# An antibody against a phage gp6-like head-tail connector protein

The binder covers a helical surface of this phage gp6-like head-tail connector protein, where nonpolar side chains lie among polar and acidic ones. It is an antibody Fv, made of a heavy and a light variable domain.

Target: MDELLKEFKARMKIYHSSEDDNLKMILAASKEEIQSLVGMFDLTEYPRGKELIFERGRYAYNDQLEYFYPNFQESILNISIDLMSAGEDNGN

Starting design: VH: QVQLQQSGDDLVKPGASVKLSCKASGYTFTSYYMDWIKQRPGQGLEWIGRIFPRLGFTYYNEIFKGKATLTVDISSSTAYIQLSSLSSEDSAVYFCARLGNGIAFPAYWGQGTSVTVSS VL: DIQMTQSPASLSASVGETVTITCRTSGDIKSRLAWYQQKQGKSPQLLVYNAKKLADGVPSRFSGSGSVTQYTLKISSLQPEDFGNYYCQHIKGLESTFGGGTKVEIK

Modelled complex:
């Protein structure tokens, strides 16, 4: 989480720590939701999935979460199909 | 056990629209993609499109855009296909099919609904 | 757009024979291919997914092979219940397409 938060803040150009607890909560919710939509993946080994987590986080931070899903519909579908086609152990 | 129960067969007039249903049971409806497939008499299978019930996201085979509209009703665990401006080419059996668990391909199929467009 | 050709369109075989059905694609589909059996008047049944993986409950006399642009369904020791139609299906990105089908008839 701390490395994920550091990366997210750099992406968002947030240079202070006064919102760190809120940003951690946003990232945790984003990670949980994205993985429930597309399946489980290792954030260090699947950059496309990590990008989706960060984009949902950015939308949530800016109070625009209702626009994330339609804007990323094709990405969500593509990543979900990609993970199902690649996975052999469990296809959740 | 997973079951997909499709609506009864229809006899319809050219130019009309029809809405077919596919009621799901035995699983969490919002967790799995649903496909629709067309089969004309004595012909092969044609993929119509896919819907993700949780969010209502759809993707259509290009040849069915403007012909088919996929929707869901989450509260009744039911998927729908609406076919517009019916003609003789639309006479077919229409299947709904759920993707497998961790499988990107249809694994559980409804029994099919036969639509006959009569002049 | 990926073009897909399934062959043969029909074949005749005796019980106990081994048959093969081929699906060829115009580009690499990275083994994202399934095989289905459809008996007359019934819904299709998934046999093989991801080119080689046998679906639950499918007899081991069915096997899938191939990669890149050529994929094969093999039915070893054909049984009476194996006669019917067979289809391949590919997925690339968001699109999906079925092959033209192969009718397997008793000789």
């Amino acid at each position: 989480m701390d490395e994920l938060l550091k990366e997210f803040k750099a992406r968002m150009k947030i240079y202070h720590s006064s919102e760190d607890d809120n940003l951690k909560m946003i990232l945790a919710a984003s990670k949980e939701e994205i993985q429930s939509l597309v399946g489980m993946f290792d954030l260090t080994e699947y950059p496309r999935g990590k990008e989706l987590i960060f984009e949902r986080g950015r939308y949530a931070y800016n109070d625009q979460l209702e626009y994330f899903y339609p804007n990323f519909q094709e990405s969500i579908l593509n990543i979900s199909i990609d993970l199902m086609s690649a996975g052999e152990d469990n296809g959740n | 056990q997973v079951q997909l129960q499709q609506s009864g067969d229809d006899l319809v007039k050219p130019g009309a629209s029809v809405k077919l249903s596919c009621k799901a049971s035995g699983y969490t409806f919002t967790s799995y993609y649903m496909d629709w497939i067309k089969q004309r008499p004595g012909q092969g299978l044609e993929w119509i499109g896919r819907i993700f019930p949780r969010l209502g996201f759809t993707y259509y085979n290009e040849i069915f855009k403007g012909k088919a509209t996929l929707t869901v009703d989450i509260s009744s665990s039911t998927a729908y296909i609406q076919l517009s401006s019916l003609s003789s080419e639309d006479s077919a059996v229409y299947f709904c099919a759920r993707l497998g668990n961790g499988i990107a391909f249809p694994a559980y199929w409804g029994q099919g609904t036969s639509v006959t467009v009569s002049s | 757009d990926i073009q897909m050709t399934q062959s043969p369109a029909s074949l005749s075989a005796s019980v106990g024979e081994t048959v093969t059905i081929t699906c060829r694609t115009s580009g690499d589909i990275k083994s994202r291919l399934a095989w289905y059996q459809q008996k007359q008047g019934k819904s299709p049944q998934l046999l093989v997914y991801n080119a080689k993986k046998l679906a639950d409950g499918v007899p081991s006399r069915f096997s899938g092979s191939g990669s890149v642009t050529q994929y094969t369904l093999k039915i070893s020791s054909l049984q009476p219940e194996d006669f019917g139609n067979y289809y391949c299906q590919h997925i690339k990105g968001l699109e999906s397409t079925f092959g033209g089908g192969t009718k397997v008839e008793i000789k």

Numbering runs sequentially along each chain, and binder residues are marked heavy or light. All structures and effects are computed rather than measured, with each outcome drawn from a comparison of predicted interface scores. Every candidate is built on and compared with the best design so far, called the reference.

At the start, heavy CDR2 spans target E33, S36, L37, Y69, Q73 and L77, and heavy Y33 rests on target L77, S80 and M84. The light chain meets target E74, L77, N78, D82, S85 and E88.

## Heavy CDR3

What does heavy L99→W + G102→N do?

Predicted affinity increases greatly, and the candidate becomes the reference. Heavy L99 only grazes target I81 and M84, whereas tryptophan packs against both and against L77, plausibly because its broad ring covers more of this nonpolar patch. Heavy N102 lightly touches target M84, as glycine does, and also E88. Elsewhere, heavy Y59 gains packing on target Q73 and L77 and a hydrogen bond to the Q73 backbone. Neither replacement is tested alone, so they share the credit.

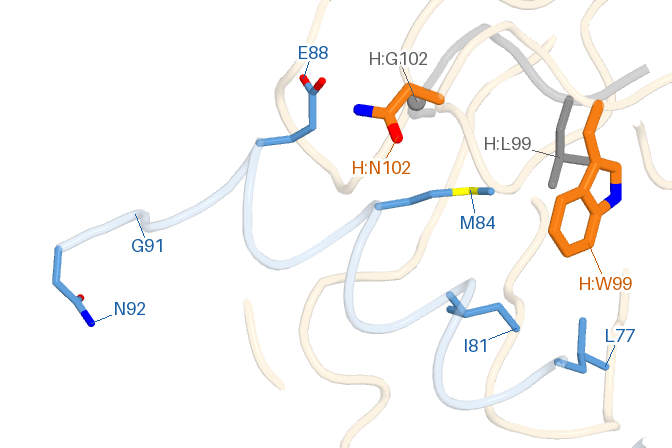
Heavy L99→W + G102→N near target L77, I81, M84 and E88, with old side chains gray, new ones orange and target residues blue. Throughout, dashed lines are the polar contacts of just the one model drawn; only those that persist from model to model count as bonds in the text.

## The CDR2 loops

How does heavy T58→V compare?

It is predicted to be neutral and is not kept. Heavy position 58 hydrogen-bonds to target Q73 through its backbone, and the bond survives the exchange of a side-chain hydroxyl for a methyl.

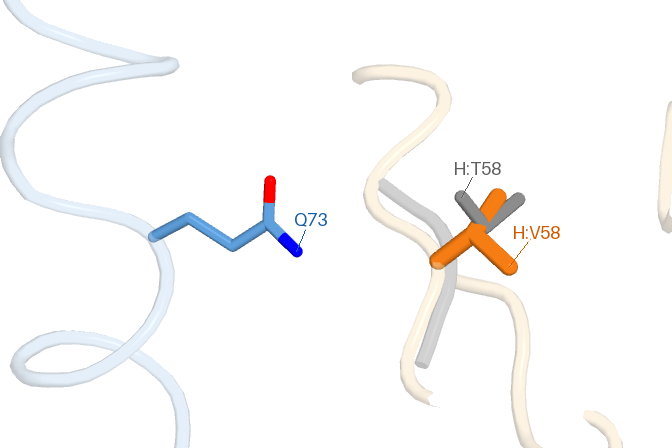
Heavy T58→V beside target Q73.

What about heavy T58→I?

This candidate is superior by the score and becomes the reference. The backbone bond to target Q73 is unchanged, so the contacts do not explain the gain. A larger branched side chain may support the loop better.

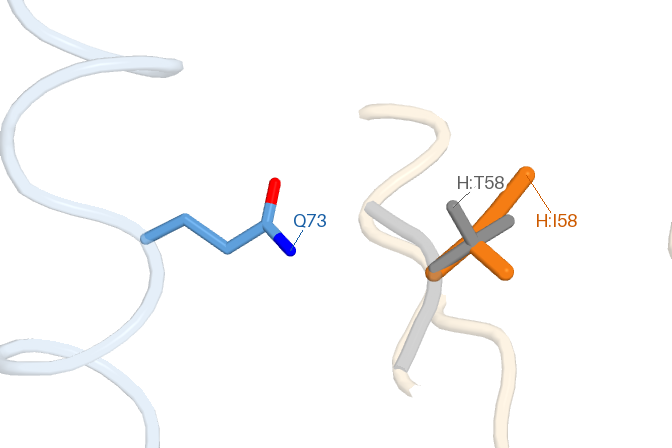
Heavy T58→I beside target Q73.

What follows from light K53→R?

Predicted affinity stays about the same, and lysine remains. Although light K53 forms a salt bridge with target E88 at the start, it has no consistent contact in this reference. Arginine hydrogen-bonds to the E88 backbone, but this bond near the target's end apparently adds little.

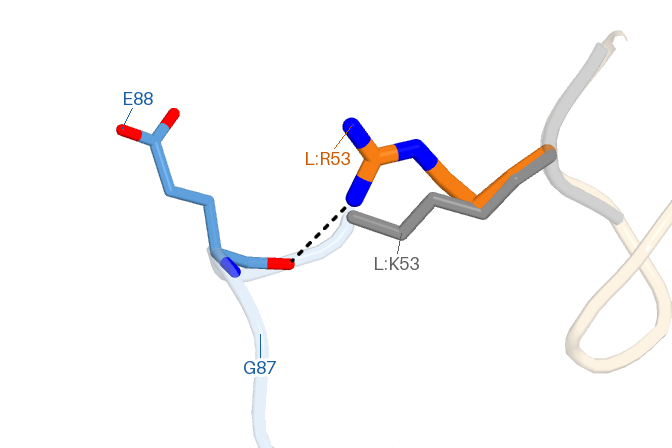
Light K53→R near target G87 and E88.

How does heavy Y59→P fare?

The calculation disfavors it. Tyrosine packs on target Q73 and L77 and bonds to the Q73 backbone, while proline merely brushes L77. Heavy I58 also loses its backbone bond, and heavy F57 shifts from target Y69 and I76 to E74 and L77. Proline's constrained backbone may reshape this whole stretch.

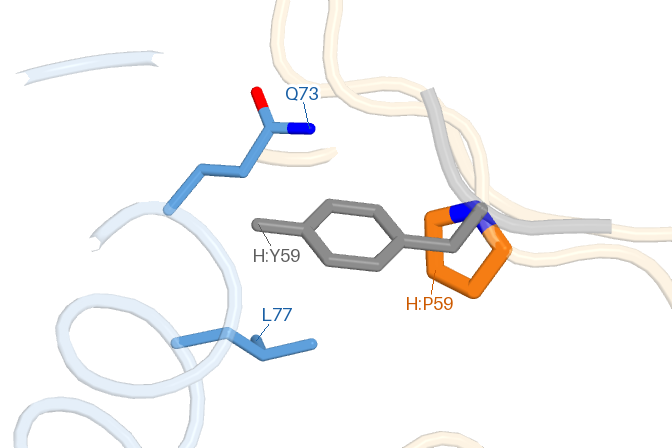
Heavy Y59→P near target Q73 and L77.

What happens with heavy F57→H?

It is predicted to diminish binding sharply. Phenylalanine lies against target Y69, Q73 and I76, but with histidine the model finds no reliable placement for the binder. A smaller, more polar ring probably suits this largely nonpolar spot poorly.

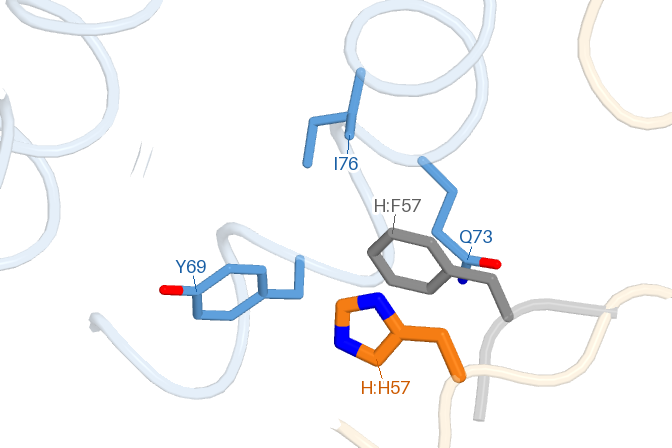
Heavy F57→H near target Y69, Q73 and I76.

## Light CDR3, the CDR1 loops and heavy position 57

What is the effect of light K92→G?

It is predicted to be beneficial and is carried forward. Lysine makes no lasting target contact, and glycine only just reaches target I81, which hardly accounts for the gain. Removing a long side chain or freeing the backbone may help the loop settle.

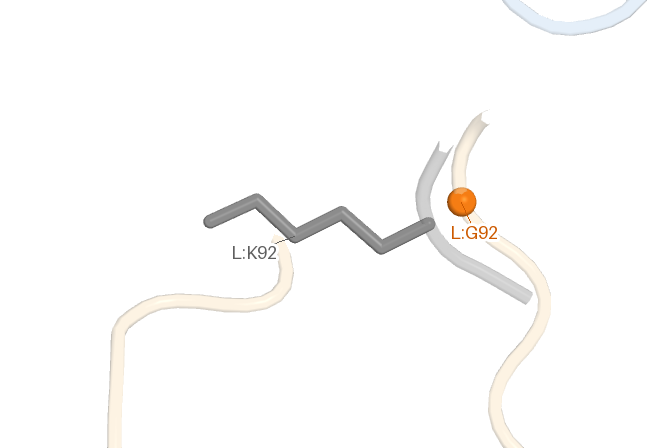
Close-up of light K92→G, with no target residue near enough to be drawn.

What comes of heavy Y33→G + light R32→Y?

The pair is strongly disfavored by the calculation, and the binder's position becomes uncertain. In the reference, heavy Y33 packs on target L77, while light R32 packs on I81 and forms a salt bridge with D82. Glycine removes the ring and tyrosine removes the positive charge, so either could be responsible.

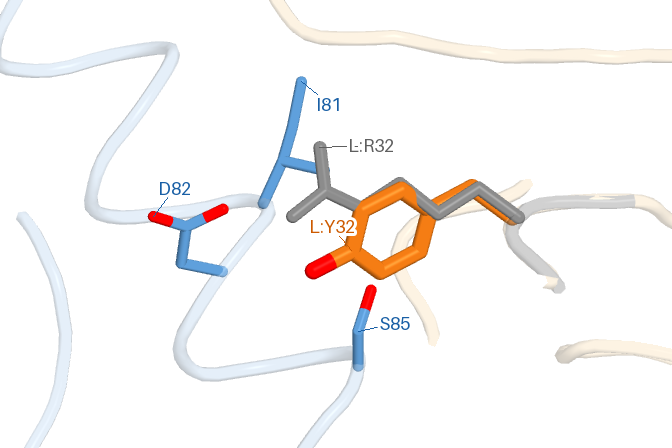
Light R32→Y near target I81, D82 and S85, with the variant laid onto the earlier design's pose.

Where does heavy F57→S leave the design?

Predicted affinity decreases greatly. Serine keeps contact with target Q73 but gives up Y69 and I76. Heavy L55 picks up I76, yet heavy I58 loses its backbone bond and heavy Y59 its packing on Q73. The phenyl ring thus seems to help hold its neighbors in place.

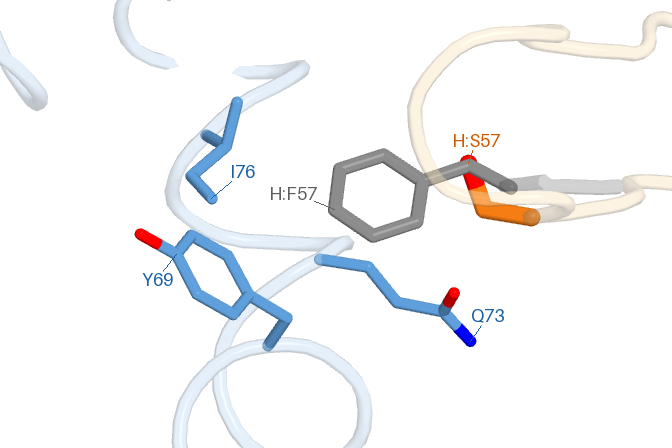
Heavy F57→S near target Y69, Q73 and I76.

How is heavy Y33→F rated?

It is far inferior by the score, with no dependable pose. Phenylalanine retains the kind of ring that packs on target L77, which points to the missing hydroxyl. That group may matter through target S80, to which heavy Y33 hydrogen-bonds at the start, though the bond is not seen in this reference.

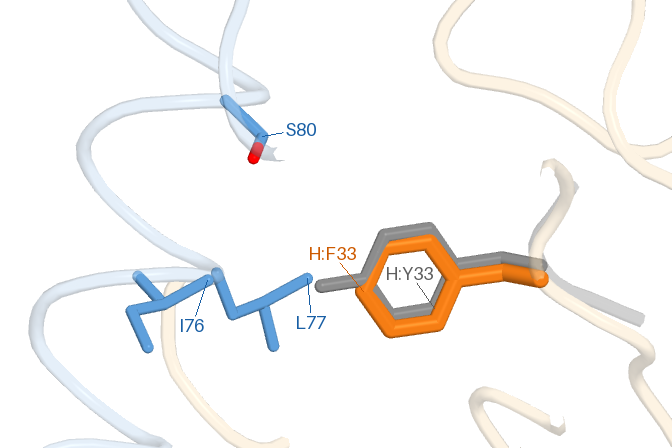
Heavy Y33→F near target I76, L77 and S80.

## The CDR3 and CDR2 loops and nearby framework

What does heavy N102→H + light I91→H change?

Together they are predicted to be deleterious. Before and after, heavy position 102 only skims target M84 and light position 91 only skims I81. These contacts neither explain the loss nor show which histidine causes it.

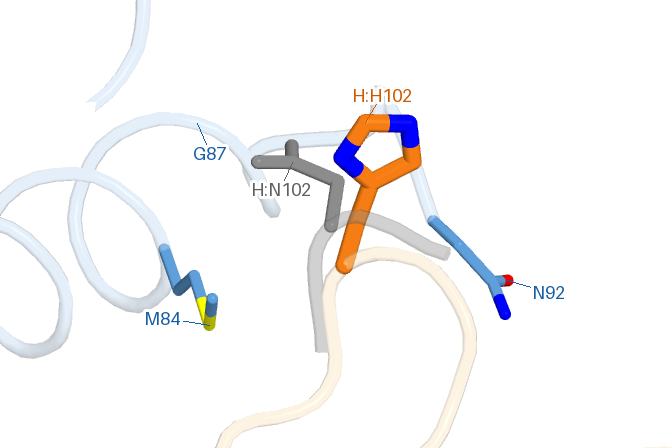
Heavy N102→H near target M84, G87 and N92.

How does heavy I58→S perform?

Predicted affinity decreases. The backbone bond to target Q73 disappears, as does the packing of heavy F57 on I76 and heavy Y59 on Q73. With serine below threonine and valine, and isoleucine above them, branching and bulk seem to steady the loop.

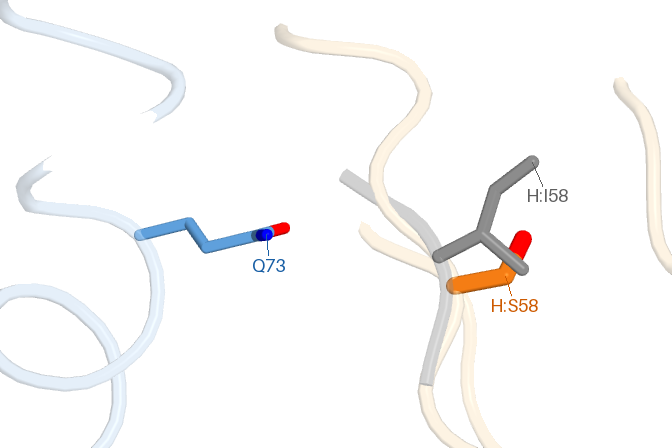
Heavy I58→S beside target Q73.

What results from heavy F57→M + light Y49→W?

The candidate is inferior by the score. Methionine keeps target Q73 and I76 but misses Y69, and heavy R54 lets go of target S36 and L37. Light Y49, a framework residue, has no regular target contact, whereas tryptophan packs on E88, and light K53 regains its salt bridge there. The heavy-chain losses may outweigh these gains, but the two effects are not separated.

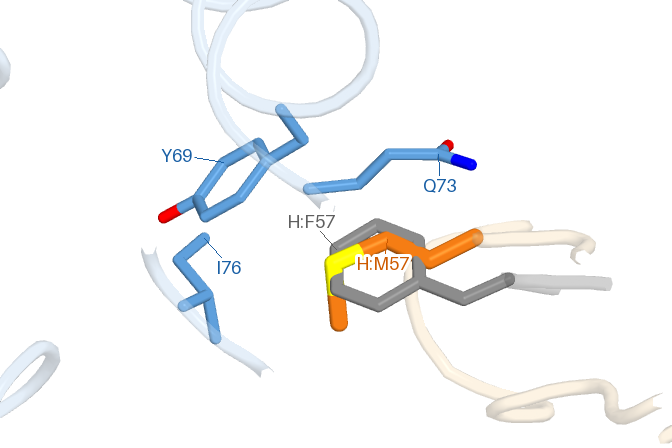
Heavy F57→M near target Y69, Q73 and I76.

And light Y49→G?

This replacement is predicted to diminish binding. Neither residue holds a stable target contact, and light G93 even gains a backbone hydrogen bond to target N78. The contacts leave the loss unexplained, though the tyrosine may brace nearby loops.

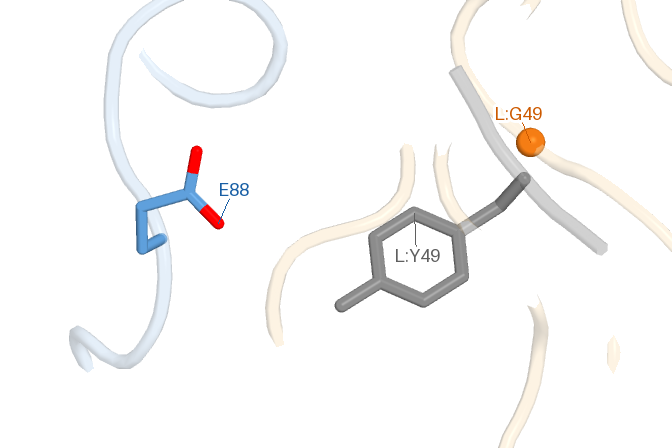
Light Y49→G near target E88.

How does heavy F57→W + N102→Y turn out?

The calculation disfavors the pair. Tryptophan covers target Y69, Q73 and I76, just as phenylalanine does. Tyrosine trades a faint touch on target M84 for packing on N90, G91 and N92. That tail may be too mobile to offer much, but the loss cannot be assigned to either replacement.

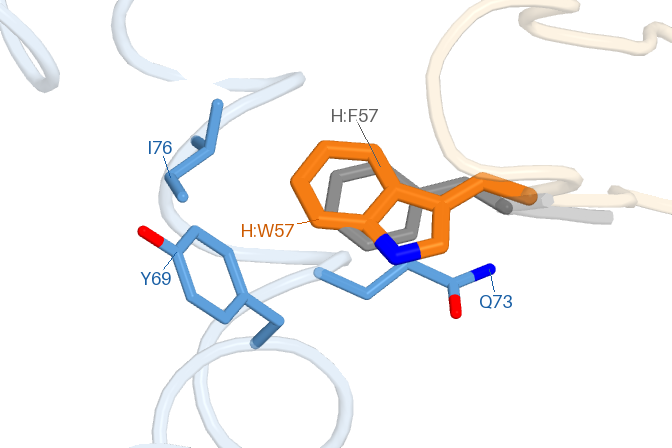
Heavy F57→W near target Y69, Q73 and I76.

What does heavy A104→N bring?

It is predicted to be highly deleterious. Asparagine keeps alanine's packing on target I81 and M84 and adds a hydrogen bond to the S80 backbone. However, heavy W99 loses target M84, and heavy R54 loses S36 and L37. A larger polar group probably crowds this nonpolar spot and shifts the binder.

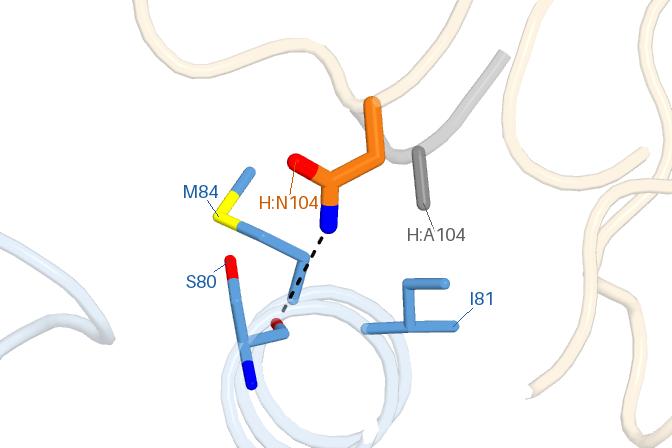
Heavy A104→N near target S80, I81 and M84.

What is the outcome of light N50→H?

Predicted affinity is essentially unchanged, so asparagine stays. Histidine turns a slight touch on target M84 and S85 into packing, but the closer contact brings no evident benefit.

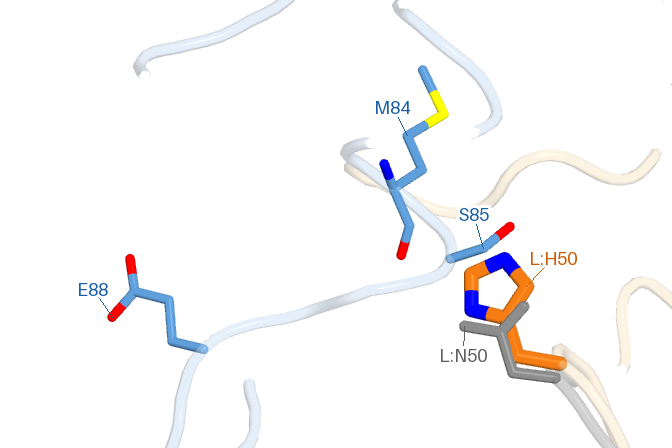
Light N50→H near target M84, S85 and E88.

## The whole interface

The best design carries heavy T58→I + L99→W + G102→N and light K92→G. It is far superior to the start by the score, and its interface is predicted with confidence.

Final design: VH: QVQLQQSGDDLVKPGASVKLSCKASGYTFTSYYMDWIKQRPGQGLEWIGRIFPRLGFIYYNEIFKGKATLTVDISSSTAYIQLSSLSSEDSAVYFCARWGNNIAFPAYWGQGTSVTVSS VL: DIQMTQSPASLSASVGETVTITCRTSGDIKSRLAWYQQKQGKSPQLLVYNAKKLADGVPSRFSGSGSVTQYTLKISSLQPEDFGNYYCQHIGGLESTFGGGTKVEIK

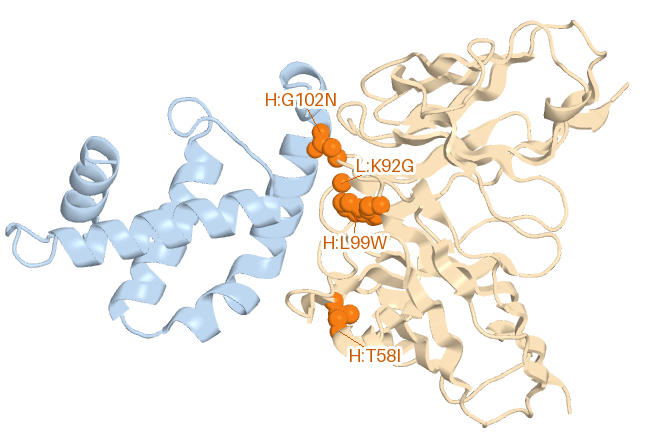
The final complex, with the target pale blue, the binder pale orange and side chains that differ from the start as orange spheres.

What does this target want from a binder?

The predictions favor close nonpolar cover of target L77, I81 and M84. That comes from tryptophan at heavy 99, introduced together with asparagine at heavy 102, a small alanine at heavy 104, and tyrosine, with its hydroxyl, at heavy 33.

Around target Y69, Q73 and I76, they favor phenylalanine at heavy 57, a bulky branched isoleucine at heavy 58 and tyrosine at heavy 59. Heavy F52, R54 and L55 extend the interface to target L37, with heavy R54 also bonding to S36. On the light chain, glycine is favored over lysine at 92 and tyrosine over glycine at 49. Light R32 supplies a positive charge for target D82, although its contribution is not isolated.

The predictions argue against small or polar residues at heavy 57, serine at heavy 58, proline at heavy 59, phenylalanine at heavy 33 and asparagine at heavy 104. Extra contacts toward target E88 and the tail beyond it bring no predicted gain in these candidates.